# A minibinder against a Burkholderiales response regulator domain

The target was a response regulatory domain-containing protein from Burkholderiales: MAASSSSSHPDQERPAVPSGVVRAPLNPDTAAAGGLQPLRVLVAEDDRVQQVLLSAHLEACGCLVDIAEDGEEALQAWREHRHRLVITDCRMPRMDGYAFARALRAEPGGTAVRLVGTSADTDDAPLALAAGMERLLQKPVSPGELAALCEAVRRG

The starting binder was a three-helix design of 87 residues: MTEEERVEEFEELLRRFKESFRKLIERPEISDREVYIYFIIAVKAVLKKFRENAGRLGPEVRERAEKALEKFIEEVEKMLEEYEENQ

Co-folded model of the target and the binder:
Amino acid sequence: MAASSSSSHPDQERPAVPSGVVRAPLNPDTAAAGGLQPLRVLVAEDDRVQQVLLSAHLEACGCLVDIAEDGEEALQAWREHRHRLVITDCRMPRMDGYAFARALRAEPGGTAVRLVGTSADTDDAPLALAAGMERLLQKPVSPGELAALCEAVRRG
Amino acid sequence: MTEEERVEEFEELLRRFKESFRKLIERPEISDREVYIYFIIAVKAVLKKFRENAGRLGPEVRERAEKALEKFIEEVEKMLEEYEENQ
């Protein structure tokens, strides 16, 4: 059967990307523009959605992201890579973010780390500060908050 | 992990992304710029996850994942449009 004069294929219908989608800024900041290695960030977070969102946003800021799913994994990852910025959920299975923060601060070199907590409820801020986190951010963390953290670490 | 478990995980990821976006746009201090950035990066992340897994799926399971992705994009675009109308 000849393809009947279906010269008008009515549609490109399968919109994997709808044409109405607002285009992102053409190029996220390129990590190579500064001539330095990308900032390596440790994210301790057991929630898959938050892992993906935090990673995507940090990568858009030019960062490399390591994921740990509890405080023990986070501490081991930090020992291996010595991240200067660590973002940790306060509640995680096995070893939570507070225990992780205390353990990190007890390590050689751990006091210099920029350690930020995240929580669904910011009423935990005094506990977070007491454990050694420098501040507590409410989930979901906004793009502006993440960009500011990355810039602060890059400036020193 | 089975193919079906992979698609179920992907569908749950999509559902949870919508939930996170709704919470973000409800924050009283959130700016329009931050909402657009969050939306765009989230959609890119979902598309990347889909592409990373699509080659491992048989035809029927892949079609299910594709339909879930299309629905997700439509719903998030509608949420963004409603956000813009309420400005």

All structures and outcomes described here were computed, and none was measured.

The site combined a target helix, running from R48 past V49, V52 and L53 to A60, with the target segment from Q138 to E145. Binder helix 1 lay against the start of that helix and reached target P140, where the following loop also made contact. Binder helix 2 spanned target V52 to H57 and S142 to G144. Mutations always refer to the binder.

## Contacts along helices 1 and 2

The first design combined E34D, I41T and E77R. Binder E34 had hydrogen-bonded to target S142 and the G144 backbone, I41 had rested on target A56 and H57, and E77 had no lasting contact. Predicted binding was essentially unchanged, so the starting design was kept. The binder adopted a different pose, with D34 against target V49 and T41 and R77 free, so the tie said little about how these residues suited the original pose.

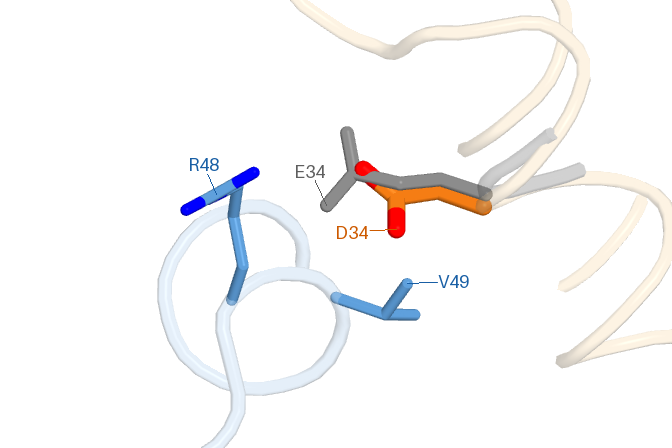
E34D with target R48 and V49, the old binder laid onto the new pose; the old side chain is gray, the new orange and the target's residues blue. In every panel, a dashed line is a polar contact in that particular model; the discussion ignores those that don't recur across predictions.

Next came R27A, I40S and A42G. Binder R27 had bonded to the target P140 backbone and paired with target E145, while A42 had grazed target L53 and I40 had no steady partner. This design ranked level with the start. A27 contacted nothing, the smaller S40 and G42 only brushed the target, and in a shifted pose binder F17 left target V49 and V52. The contacts did not explain why these losses cost so little.

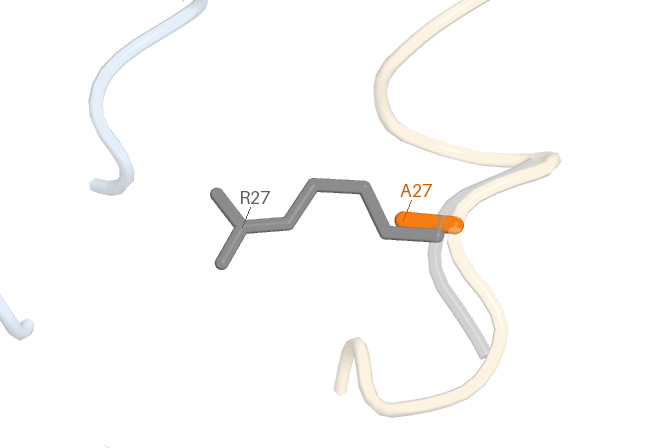
R27A, with the old binder laid onto the new pose and no target residue near enough to draw.

K23W, R27H and L47V changed two binder residues that had met target P140, along with the non-contacting L47. Predicted binding was much weaker. The binder could not be placed reliably, leaving no new contacts to inspect. Rings may have fitted poorly where flexible basic chains had been, though no mutation was isolated.

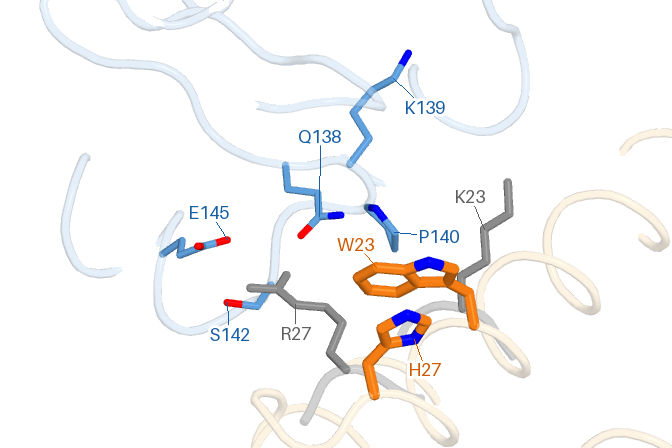
K23W and R27H laid onto the earlier pose, near target Q138, P140 and E145.

Another design carried L13M, F17K and I37W. Binder L13 had leaned on target V49, F17 on target V49, V52 and L53, and I37 on target P143. It came out far behind in the prediction, with no dependable pose. A lysine facing that hydrophobic patch was a plausible cause, as was the bulk of tryptophan against the proline.

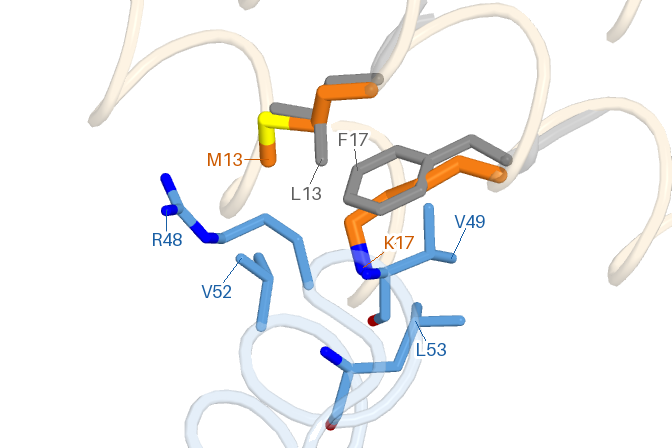
F17K and L13M laid onto the earlier pose, with target R48, V49, V52 and L53.

In E34S, F39I and E77L, only binder E34 had engaged the target, through its bonds to S142 and G144. The set was computed to be strongly unfavorable, and the complex was left uncertain. Serine may have been too short to reach these partners, or the other mutations may have disturbed the binder's fold.

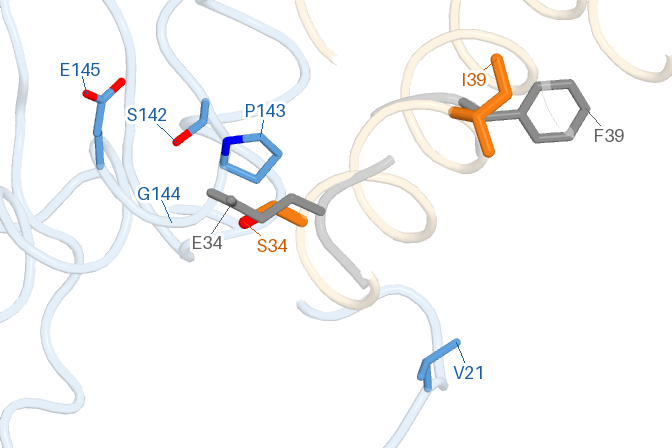
E34S and F39I, with target V21 and S142 through E145.

## The region around target R48 and V49

R6E and L13D put acids in place of binder R6, which had no regular contact, and L13, which had lain against target V49. Predicted binding was much stronger, and this became the best design so far. In a shifted pose, D13 still touched V49 and formed a salt bridge with target R48, against which binder E9 now also packed. E6 stayed free. The new charge pair was the likeliest reason, although R6E could have helped by making the helix more negative.

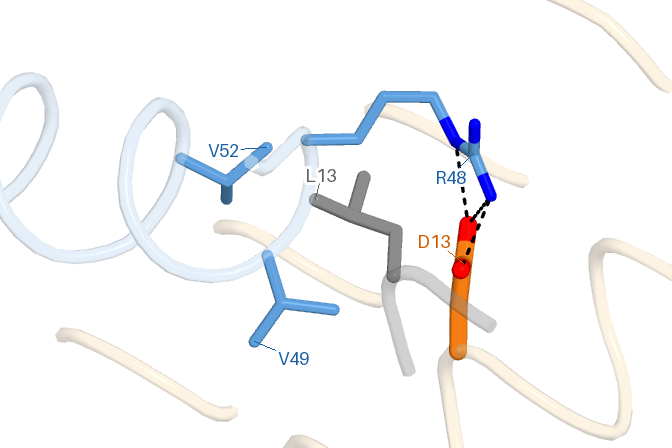
L13D beside target R48, V49 and V52.

R16Y and I41R were made on that background. Binder R16 had paired with target D47 and touched V49, while lying near the like-charged target R48; I41 had covered target A56, H57 and A60. The design ranked far lower and had no trustworthy pose. Losing the salt bridge, or pushing a long charged chain onto a mostly nonpolar patch, could each have accounted for it.

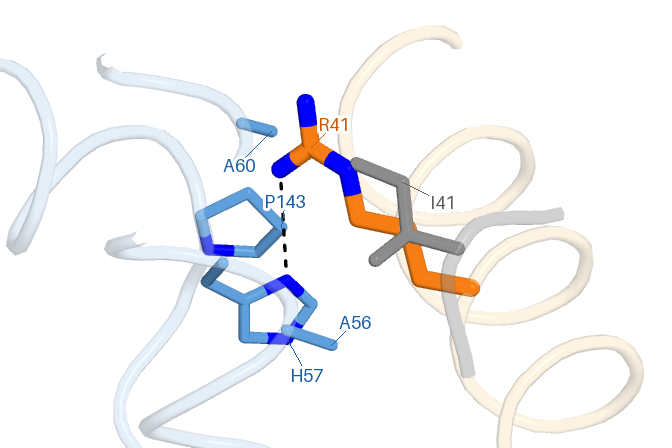
I41R with target A56, H57, A60 and P143.

## The binder loop and the target helix face

The next design brought together R27K, I41V and K49I. Binder R27 had held the target P140 backbone and E145, I41 had sat on target A56, H57 and A60, and K49 had only skimmed target V52. It came out ahead in the prediction and became the best design so far, adding these mutations to R6E and L13D. K27 gave up the salt bridge but bonded to the backbones of target Q138 and P140. V41 kept the same partners, I49 settled onto target V52, and binder E34 packed against target G144. Better hydrophobic matching and backbone bonding may both have contributed.

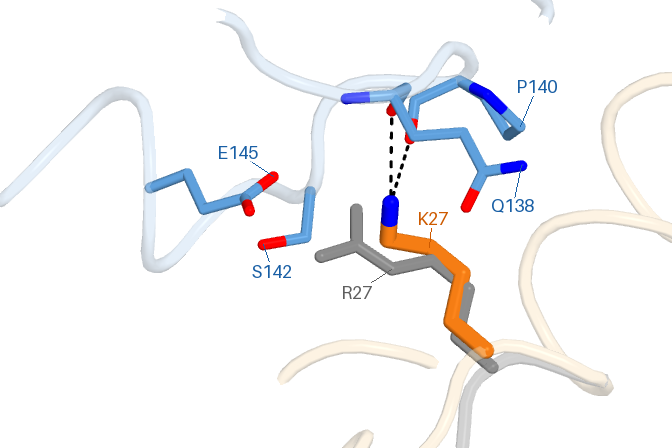
R27K with target Q138, P140, S142 and E145, the old binder laid onto the new pose.

K23L, V41L and E52L followed. Binder K23 had rested on target P140, V41 on target A56, H57 and A60, and E52 on nothing steadily. The predicted effect was strongly negative. L23 retained P140, but L41 lost A60, binder I49 left target V52, and binder Y38 lost its backbone hydrogen bond to target H57. Leucine perhaps fitted position 41 less well than the beta-branched valine or isoleucine.

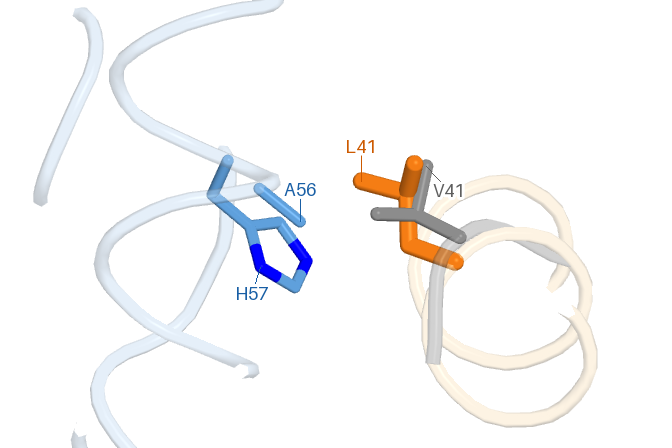
V41L with target A56 and H57, the old binder laid onto the new pose.

## Around target Q50 and P143

S20N and I37T altered binder S20, which had hydrogen-bonded to target Q50, and I37, which had packed against target P143. This pair ranked far below the best design so far. N20 kept the bond and also pressed on target L53 and P140, and T37 still met P143. However, the binder lost the Y38 backbone bond and its packing from V41 to target A60 and from E9 to target R48. The larger asparagine may have nudged the surfaces apart, and threonine offered less nonpolar surface.

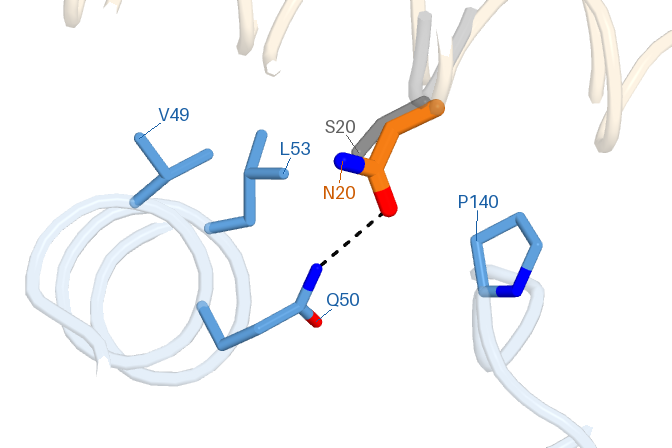
S20N among target V49, Q50, L53 and P140.

With I37D, K48S and N53D, the binder's contact with target P143 was changed alongside two positions lacking stable partners. Binding was predicted to be far weaker. The pose moved, D37 merely grazed target H57 and P143, and packing on target A60 and V52 was lost. A carboxylate was probably a poor partner for the proline ring.

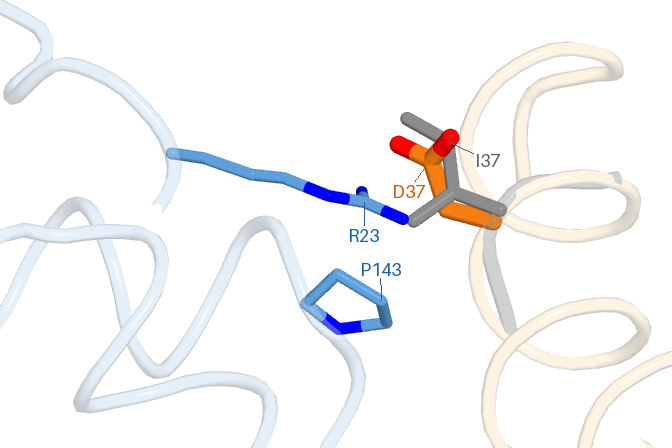
I37D with target R23 and P143, the old binder laid onto the new pose.

S20N was then paired with K71R, changing the binder serine that bonded to target Q50 and a helix 3 lysine without target contact. The design ranked lower. N20 held Q50 and touched target L53, while the Y38 backbone bond and the contact with target A60 disappeared again. Since R71 was a conservative replacement and also made no contact, asparagine was the likelier cause.

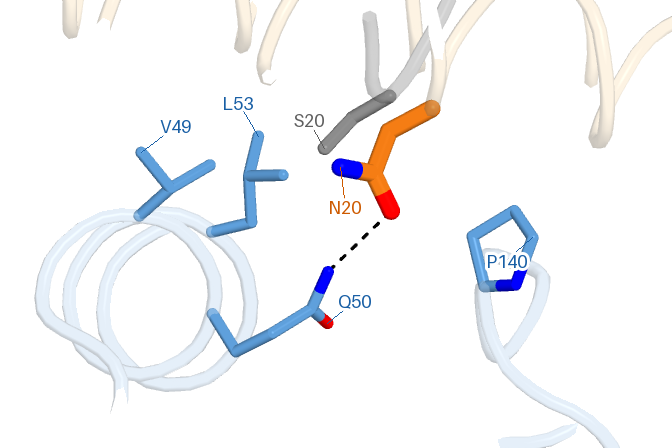
S20N with target V49, Q50, L53 and P140.

S20N also appeared with K27R, which restored the starting arginine where lysine had bonded to the target Q138 and P140 backbones. The combination was computed to be highly unfavorable. R27 regained target E145 but lost Q138, and N20 bonded to target Q50 while leaning on P140. The drop exceeded the previous one, hinting that lysine suited this loop better in this background.

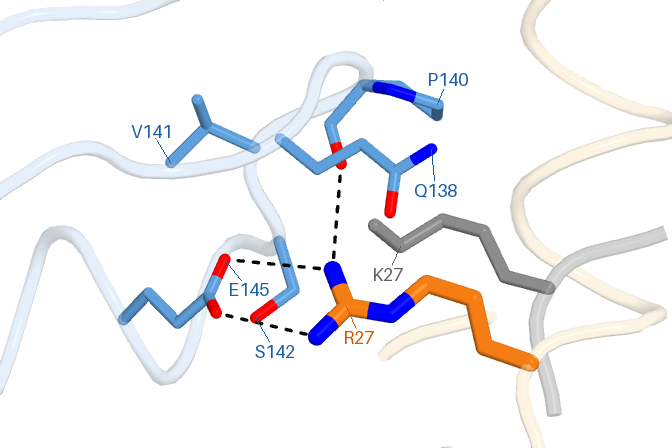
K27R with target Q138, P140, V141, S142 and E145.

## The flank of helix 2

A42E and K44I replaced binder residues with only glancing contacts, A42 to target L53 and H57 and K44 to target D11. The predicted effect was neutral, and neither was kept. E42 packed against L53 and I44 lay free. The binder's S20 bond, Y38 backbone bond and contact with target A60 all vanished, so such losses alone could not explain the earlier drops.

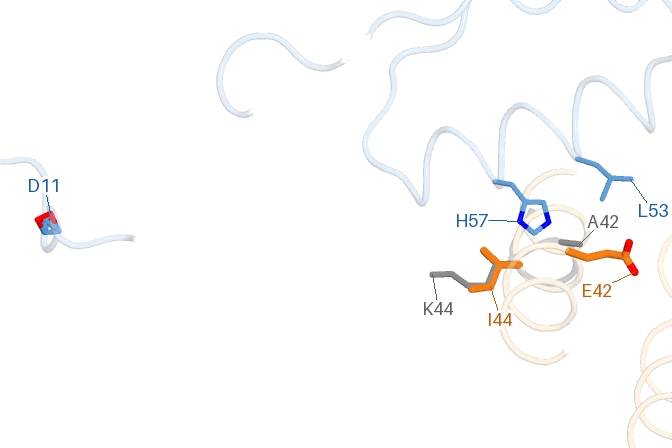
A42E and K44I with target D11, L53 and H57.

Binder K48 and E52, neither in steady contact, were mutated in K48R and E52V. The ranking hardly moved, and the best design so far stood. In a shifted pose, the new arginine brushed target L26 and the valine target A2 and A16, probably too lightly to matter.

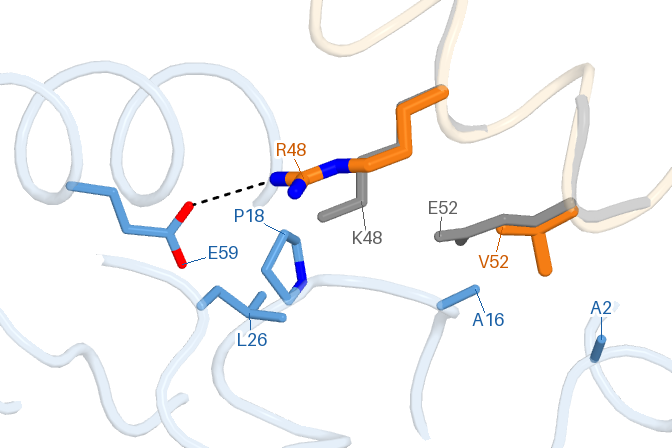
K48R and E52V with target A2, A16, P18, L26 and E59, the old binder laid onto the new pose.

## Between target L53 and G144

F17I, K23L and E34D changed the binder's contacts with target V49, V52 and L53, with P140, and with S142 and G144, respectively. Predicted binding stayed about the same, and the mutations were not carried forward. The pose shifted, I17 made only faint contact, L23 kept target P140, and D34 bonded to the target G144 backbone and touched P143. A new salt bridge from binder K27 to target E145 may have offset the losses. The tolerance of K23L here also pointed toward V41L or E52L in its earlier combination.

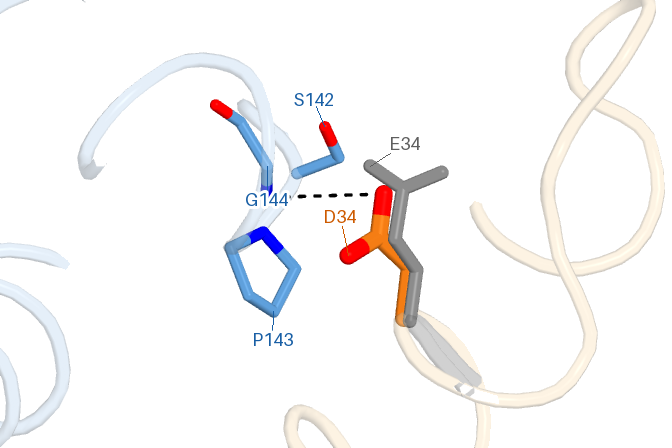
E34D with target S142, P143 and G144, the old binder laid onto the new pose.

L24I, Y38K and K48E came next. Binder L24 had lain on target P140 and S142, Y38 had spanned target L53, H57, P140 and P143, and K48 had been free. The design fell far behind in the prediction and yielded no reliable complex. Replacing the ring that joined both halves of the site with a charged chain seemed the most likely cause, though it was not tested alone.

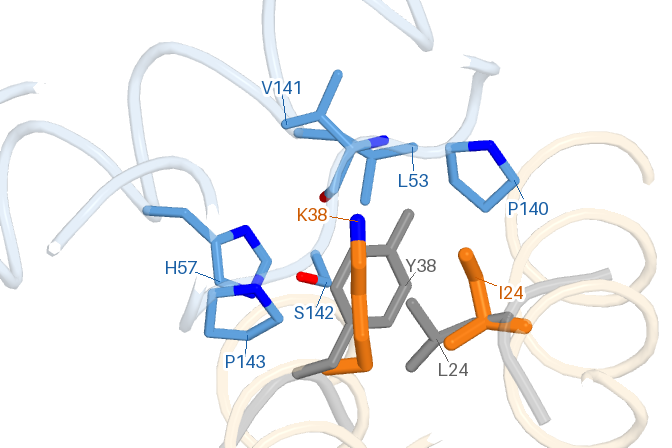
Y38K and L24I laid onto the earlier pose, with target L53, H57 and P140 through P143.

## The interface as a whole

The best design overall carried R6E, L13D, R27K, I41V and K49I, and ranked far higher than the start, with a confidently predicted interface: MTEEEEVEEFEEDLRRFKESFRKLIEKPEISDREVYIYFIVAVKAVLKIFRENAGRLGPEVRERAEKALEKFIEEVEKMLEEYEENQ

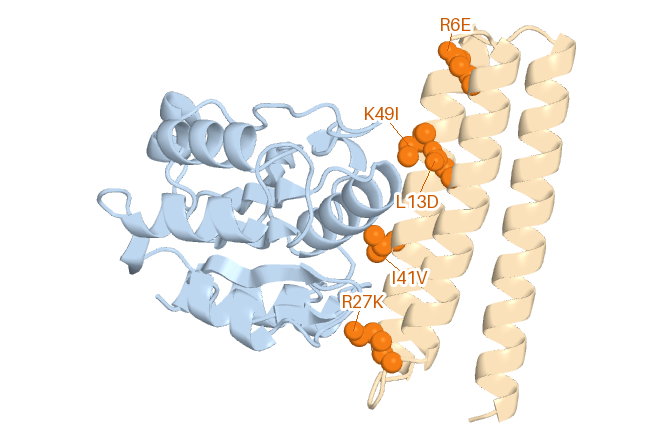
The final complex, with the target pale blue, the binder pale orange and side chains that differ from the start as orange spheres.

The predictions favored a nonpolar center with matched charges at its edge. Binder E9 and D13 paired with target R48, and binder R16 with target D47. In the center, binder F17 and I49 covered the target's V49, V52 and L53 patch, binder L24 and I37 met its prolines, and the aromatic Y38 linked both surfaces. The preferred binder also had a compact, beta-branched valine at 41, a small serine at 20 for target Q50, a lysine at 27 for the target backbone, and an acid at 34 near target G144.

Mostly on the evidence of combined mutations, the predictions disfavored positive charge at binder positions 17, 38 and 41, polar or very bulky residues at 37, leucine at 41, and asparagine at 20.